Target, a halobacterial output domain-containing protein from Natronococcus: MSSMTASEETNQTPTTYQADPDQSLSQAVLEAVGEATGIDQLELADEYGPLYHAIDPSALDALFHDRAETDRPVGSVTFEYAGYLVSVDRTGQVTLTS

Starting design, a 76-residue minibinder: QNPNFGIYRFNADDPDDKAALYRYYGIDDDVFALLVALVRTEDPNAPVTFELNEDENTVTVTAGDKTVIVKVDLPQ

The two are predicted to dock like this:
Amino acid sequence: MSSMTASEETNQTPTTYQADPDQSLSQAVLEAVGEATGIDQLELADEYGPLYHAIDPSALDALFHDRAETDRPVGSVTFEYAGYLVSVDRTGQVTLTS
Amino acid sequence: QNPNFGIYRFNADDPDDKAALYRYYGIDDDVFALLVALVRTEDPNAPVTFELNEDENTVTVTAGDKTVIVKVDLPQ
């Protein structure tokens, strides 16, 4: 019996958010997820758990502390949060893929 | 599922593995400590492993069920 379901292909429509120059990247992740889901940042923790259950936000911020400096070898960091694959790069761009 | 190709598993506590991360990816002690901290969120004593993928220039950092994929900018 063939299923009428269209293939359950992952929808790969990435959403991007650009952190402001003085915004921490951990905060930028929460902003990006809040915009993508429509869920207020305070309610994100109730819905998906706090960010620190997925990644240490202080370590994330420290890793890209001086985003204008390019002497560190790390270009981007990718992890799962709130049902997204979240990618953060040294330019402050946050990309969400579901 | 294909087995992992071109993947090397490193333990955070092995000094030879730490030296390899520096030699191949320029990951010094400060960056190394931050990568370990990324995944030790709820368990500060979790064993941490690094899996290098040379074809993609990535390091996958794992502690328990926490996984972070790091893309490395090669110096060339």

The target site comprises a helical stretch from Y52 to R67, the R72–V74 loop and the G75–F79 strand. The binder sets its second helix against the helical stretch and pairs its fourth strand with the target strand. All structures and outcomes here are model predictions, plausible but untested by experiment. Below, residues belong to the binder unless marked as the target's, and the baseline is the best design so far.

## Candidate 1

G26M+I69T+V70N alters a loop glycine that grazes target P73 and two strand residues: I69, backbone-paired with target T78, and V70, resting on target V74. The candidate scores below the baseline. M26 and T69 behave like their predecessors, but N70 makes only glancing contact and L35 leaves target L63. A polar amide probably suits this nonpolar spot poorly.

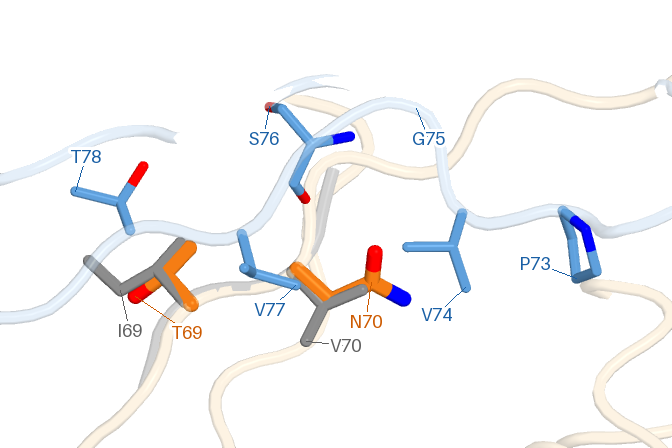
V70N and I69T beside target P73–T78, with old side chains in gray, new ones in orange and target residues in blue. Only one of the repeated predictions is pictured each time, with dashes for its possible hydrogen bonds; the discussion ignores those that don't recur across predictions.

## Candidate 2

I69T+V70L+D73L changes the same strand pair plus D73, which bonds to the backbone of target P73 and forms a salt bridge with target R90. The score is essentially unchanged, and the baseline stays. T69 and L70 preserve the old contacts. L73 keeps the backbone bond and lies against target P73–G75 and R90, possibly offsetting the lost charge pair.

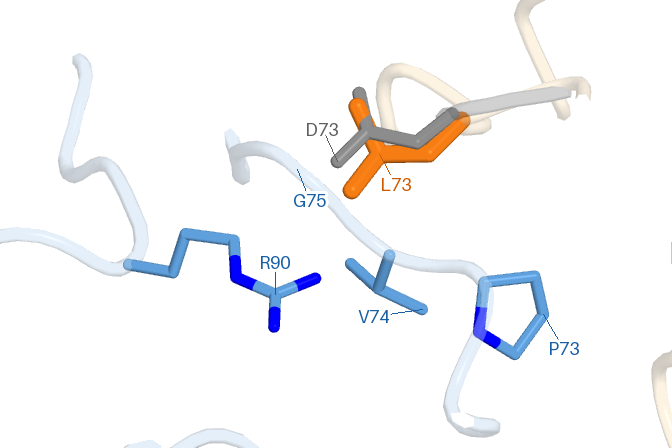
D73L with target P73, V74, G75 and R90.

## Candidate 3

R40H+K71P+D73P replaces D73 again, along with R40, which has no lasting target contact, and K71, backbone-paired with target G75 and S76. The modelled interaction gets stronger, and all three swaps enter the baseline. H40 meets target D56, while P73 and V31 rest on target P73. K66 gains target A54 and a hydrogen bond to the target Y52 backbone. Proline has no amide hydrogen, and both 71 and 73 lose their backbone bonds; the new contacts may outweigh this, though no single swap can be credited.

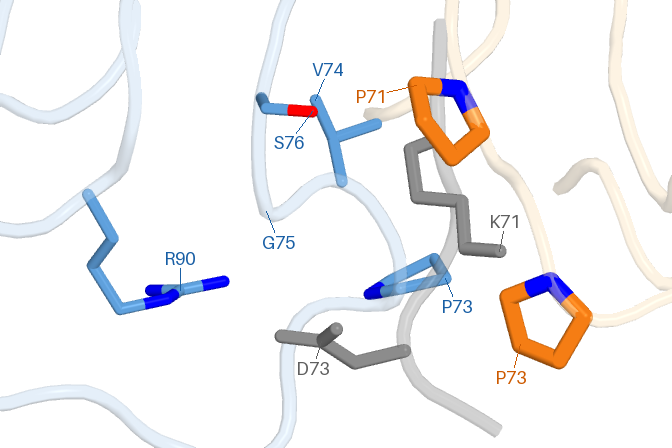
K71P and D73P near target P73–S76 and R90.

## Candidate 4

In V31F+K66R, the outgoing valine touches target P73, and the lysine spans target Y52–I55. This is a poorer predicted binder than the baseline. F31 reaches target R72 and V74. R66 holds the bond to target Y52 but trades target H53 for D56, which H40 releases. The bulkier arginine may displace the histidine.

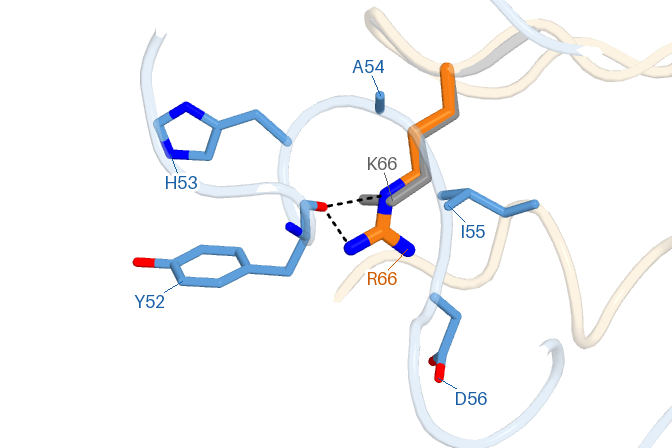
K66R alongside target Y52–D56.

## Candidate 5

L38T+D65G+V70L involves V70 on target V74, D65 at the fringe of target H53, and helix residue L38, which sits against target I55 and A59 and bonds to the target D56 backbone. The candidate scores far below the baseline, and the model cannot place it reliably. Since V70L was tolerated in candidate 2, suspicion falls on a small polar threonine in a hydrophobic patch, or on the flexible glycine.

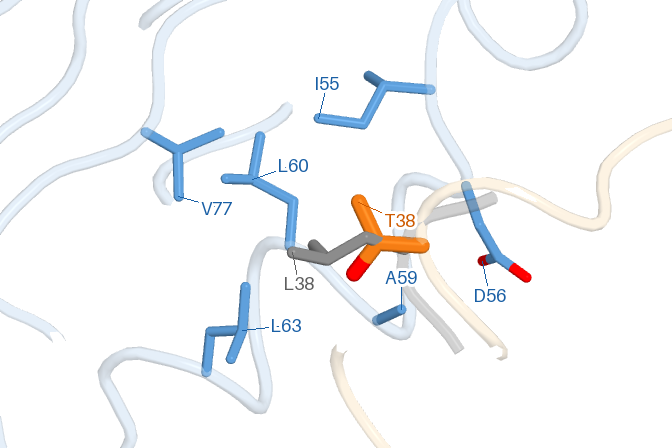
L38T with target I55, D56, A59, L60, L63 and V77.

## Candidate 6

L34E+P71T+P73L swaps a helix leucine touching target L63, a proline skimming target P73–S76, and the proline resting on target P73. The result is inferior by the score. Yet E34 forms a salt bridge with target R72, T71 restores strand pairing and hydrogen-bonds to target S76, and L73 regains a backbone bond. These contacts do not explain the decline, although partly burying a charge near target L63 could be costly.

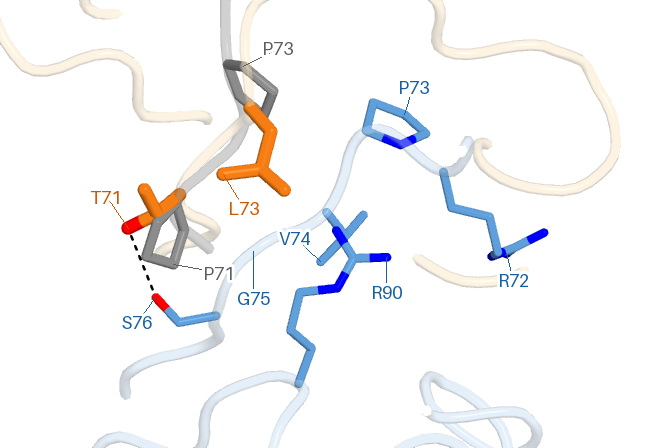
P73L and P71T near target R72–S76 and R90, with the old binder laid onto the new pose.

## Candidate 7

L38F+I69V+P71F changes the leucine on target I55 and A59, the isoleucine paired with target T78, and the loosely contacting P71. The modelled interaction gets much weaker. V69 stays paired and F71 recovers pairing. F38 spreads to target L60, L63 and V77 but loses the backbone bond to target D56, while H40 and K66 also shed contacts. The ring may be too large to let the helix end settle.

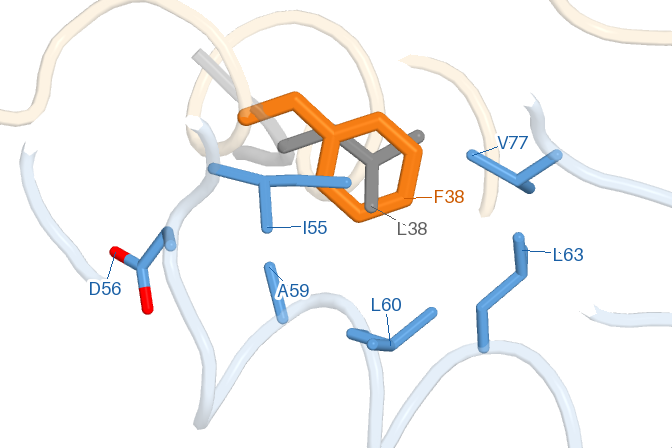
L38F among target I55, D56, A59, L60, L63 and V77.

## Candidate 8

V31A+L38V+V68L resizes three hydrophobic residues: V31 on target P73, L38 on target I55 and A59, and V68 on target I55 and V77. It is a much poorer predicted binder, with no dependable docked structure. Shortening two helix side chains while lengthening one on the strand plausibly spoils the fit around target I55.

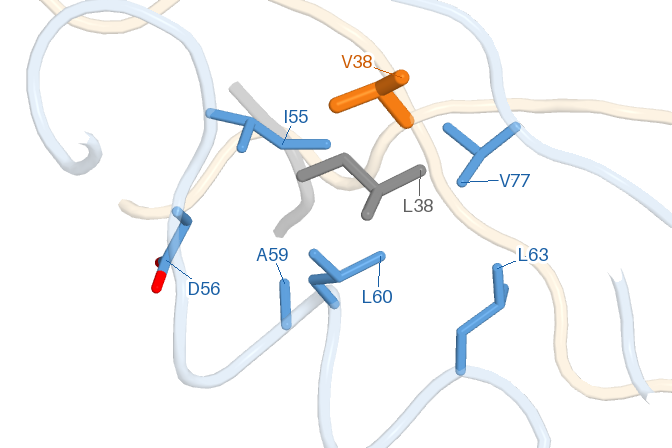
L38V with target I55, D56, A59, L60, L63 and V77.

## Candidate 9

V31F+P71K replaces the valine on target P73 and the proline skimming target P73–S76. The candidate scores above the baseline, and both swaps are carried forward. F31 lies against target R67 and V74, while K71 pairs again with target G75 and S76 and leans on the latter. Y25 gains a hydrogen bond to target R72, L38 reaches target L63, and V72 meets target V74. The ring and restored pairing may work together. Candidate 4 also carried F31, so the difference between them comes from positions 66 and 71.

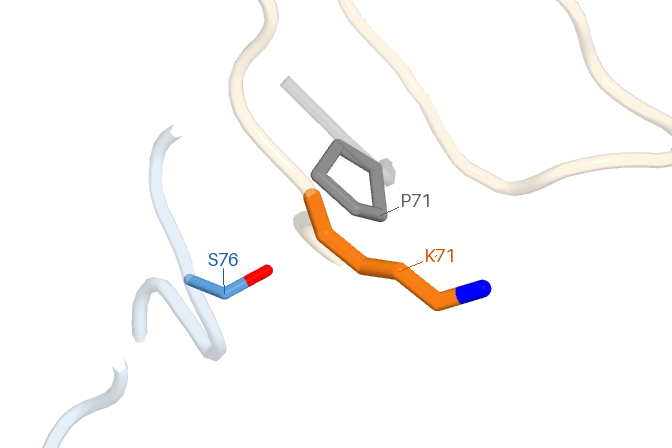
P71K next to target S76.

## Candidate 10

Y25V+K66L+T67I alters Y25, bonded through its backbone to target R72; K66, which engages target Y52–A54; and T67, at the edge of target T78 and F79. The score falls far below the baseline. V25 and I67 keep the old contacts, whereas L66 retains only target A54, and V72 moves from target V74 to R72. The size of the drop is not evident from these changes; losing the tyrosine might also disturb the binder's own fold.

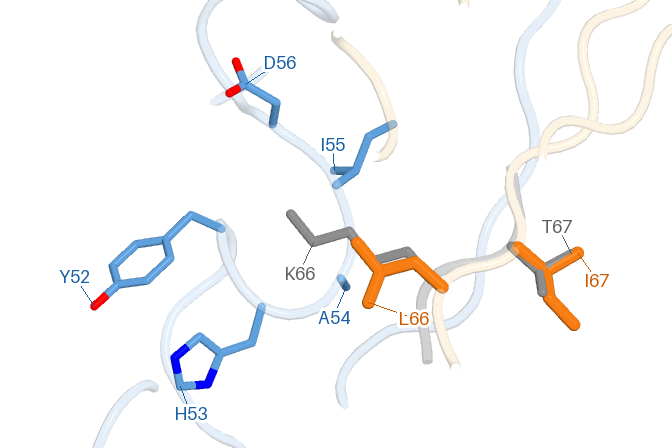
K66L and T67I with target Y52–D56.

## Candidate 11

A37V+I69V+P73Y acts on A37, just brushing target D56 and A59; I69, paired with target T78; and P73, now against target R72. By the score it is markedly inferior. V37 makes firmer contact, V69 stays paired, and Y73 engages target P73 and V74. However, F31 leaves target R67, Y25 loses target R72, and V72 loses target V74. The added bulk may unsettle the arrangement around the target loop.

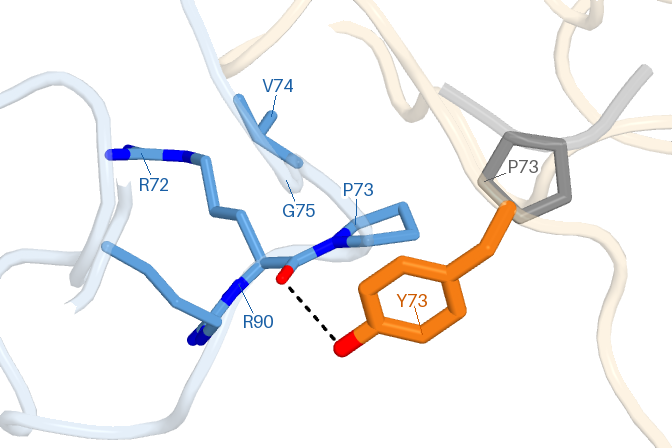
P73Y near target R72–G75 and R90.

## Candidate 12

D30T+L38F+K66E replaces D30, which has no persistent target contact, L38 on target I55, A59 and L63, and K66 on target Y52–A54. The modelled interaction gets far weaker, and the binder's position becomes uncertain. F38 may again be oversized, and a glutamate at 66 is probably unwelcome near backbone carbonyls and the acidic target D56.

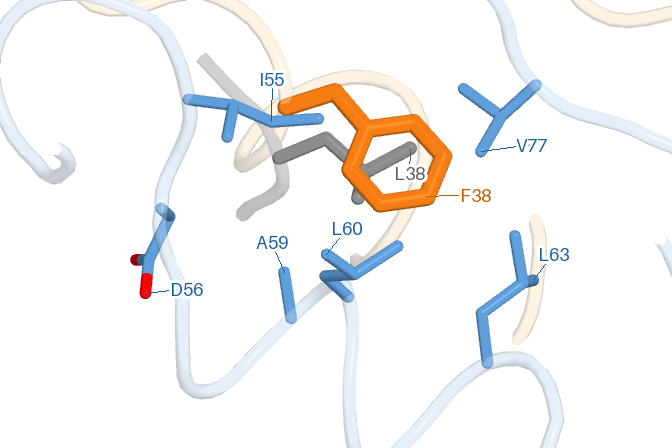
L38F with target I55, D56, A59, L60, L63 and V77.

## Candidate 13

L38I+K66V revisits the leucine on target I55, A59 and L63 and the lysine on target Y52–A54. It scores level with the baseline, which is retained. I38 keeps all of leucine's contacts, including the backbone bond to target D56, and adds target L60. V66 only grazes target H53 and A54, while F31, L34 and T41 gain contacts. Isoleucine apparently has the right volume, and the lysine's hydrogen bond seems dispensable here, so its loss alone is unlikely to explain candidate 10.

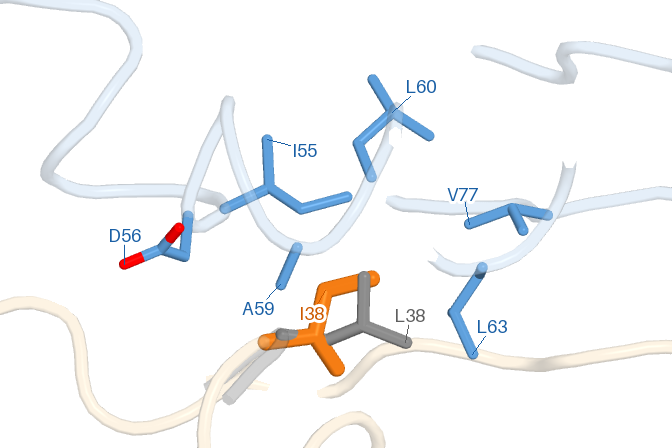
L38I among target I55, D56, A59, L60, L63 and V77.

## Candidate 14

F31Y+V70M+V72I changes three residues that touch target V74, with F31 also touching target R67. The candidate is a poorer predicted binder. Y31 keeps those contacts and hydrogen-bonds to the backbone of target R72 and V74, M70 adds target V77, and I72 adds target R72. No lost contact accounts for the result, but crowding or the cost of stripping water from the hydroxyl might.

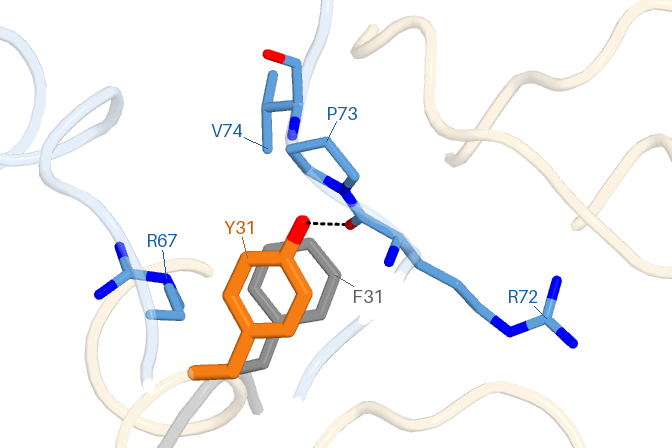
F31Y with target R67, R72, P73 and V74.

## Candidate 15

F31Y+L34F modifies neighbouring helix turns, where F31 touches target R67 and V74, and L34 touches target A59 and L63. The design scores well below the baseline. Y31 leaves target R67 and bonds to the target P73 backbone. F34 abandons the target helix for target V74, and L38 loses target L63. The two rings probably compete for the same space.

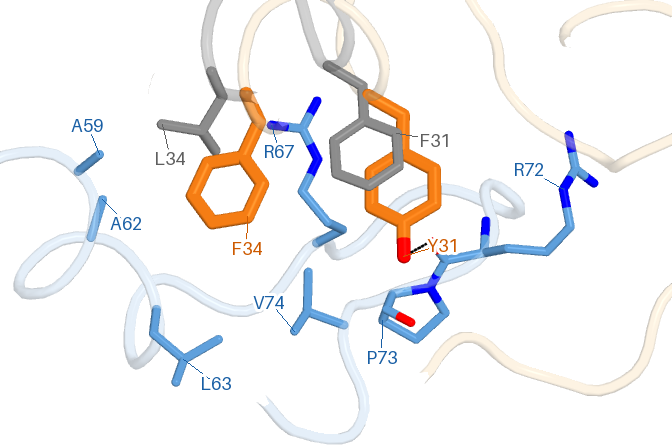
L34F and F31Y with target A59, A62, L63, R67 and R72–V74.

## Candidate 16

K66R+V70N swaps the lysine on target Y52–A54 and the valine on target V74. The modelled interaction gets much weaker. R66 adds a bond to the target H53 backbone, but N70 and V72 both lose target V74, and F31 slips off target R67. As in candidate 1, asparagine seems a poor substitute for a hydrophobic side chain, though arginine also appeared in an earlier decline.

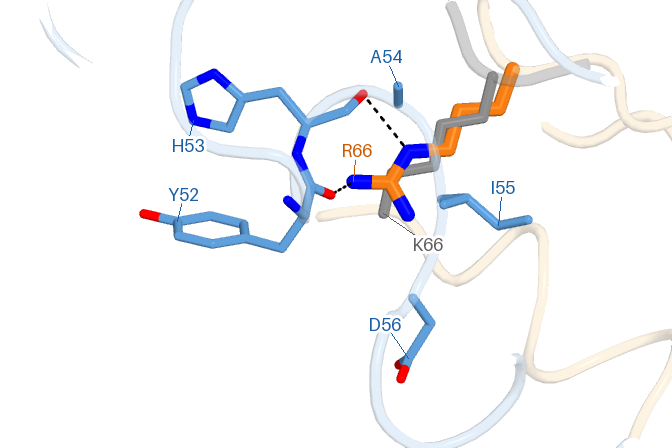
K66R alongside target Y52–D56.

## Candidate 17

F31L+V72E replaces F31, on target R67 and V74, and V72, also on target V74. The outcome is far inferior by the score. Both new residues make only faint contact, with no salt bridge between E72 and target R90, and Y25, P73 and P75 all release target R72. A smaller side chain and a charge likely undo the nonpolar cover over target V74.

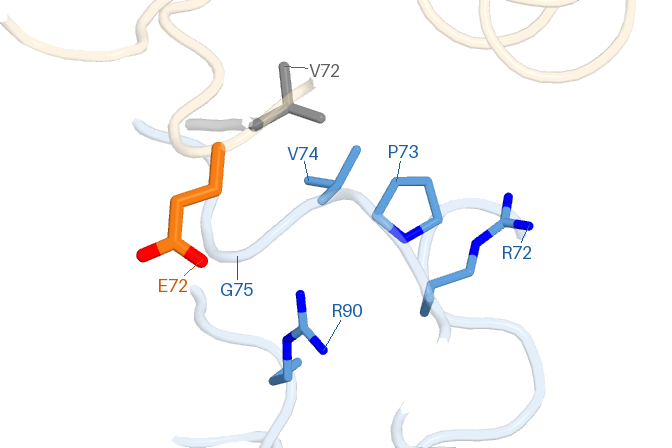
V72E near target R72–G75 and R90.

## Candidate 18

F32D+L38A+P73D changes F32, which makes no stable target contact, L38 on target I55, A59 and L63, and P73 on target R72. It is a far poorer predicted binder, and its pose shifts. D73 recovers its original backbone bond and the salt bridge to target R90, but A38 hardly reaches target I55 and D56, and F31 loses its contacts. Alanine probably leaves a hollow, while D32 may destabilize the binder itself.

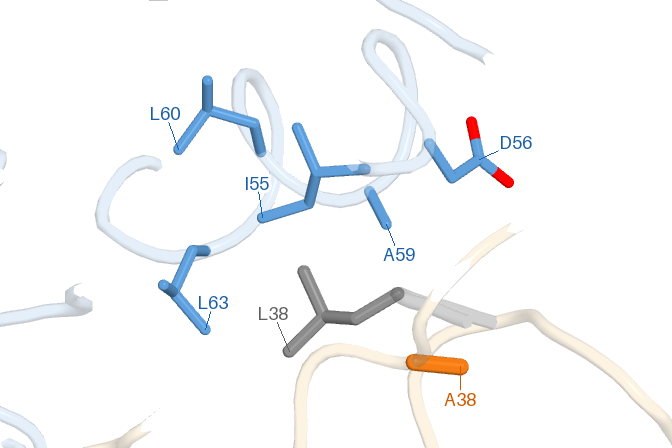
L38A with target I55, D56, A59, L60 and L63.

## Overall design and preferences

The best design is candidate 9, which differs from the start by V31F+R40H+D73P, scores far above it and has a confidently predicted interface: QNPNFGIYRFNADDPDDKAALYRYYGIDDDFFALLVALVHTEDPNAPVTFELNEDENTVTVTAGDKTVIVKVPLPQ

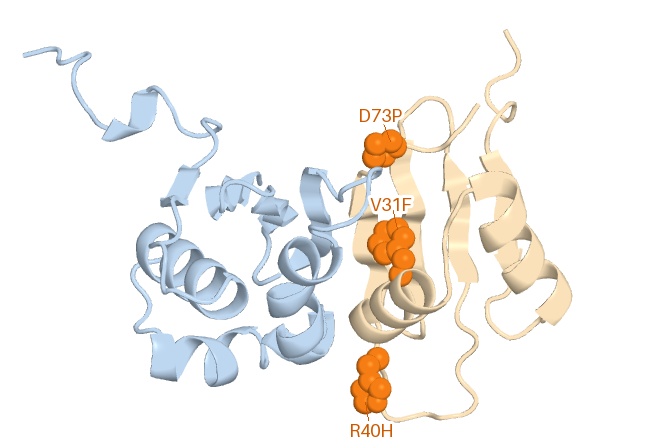
The final complex, with the target in pale blue, the binder in pale orange and side chains that differ from the start as orange spheres.

Because the swaps come in groups, preferences at single positions are inferences. The predictions favor leucine or isoleucine at 38, covering target I55, A59 and L63 and bonding to the target D56 backbone, flanked by L34 and V68. Every candidate with a smaller or aromatic residue at 38 scores far lower.

Around target V74, they favor nonpolar cover from phenylalanine at 31, which also reaches target R67, and compact hydrophobic residues at 70 and 72. Backbone pairing of I69 and K71 with target T78, G75 and S76 holds the strand edge. H40 on target D56, and Y25, P73 and P75 on target R72, complete the rim. At 66, lysine serves target Y52–A54, and valine is tolerated alongside I38.

The predictions argue against asparagine at 70, tyrosine at 31, an aromatic ring at 34 or 73, and acidic residues at 34, 66 or 72. Extra hydrogen bonds and salt bridges do not reliably raise predicted affinity here; well-sized hydrophobic side chains beside a paired strand appear to matter more.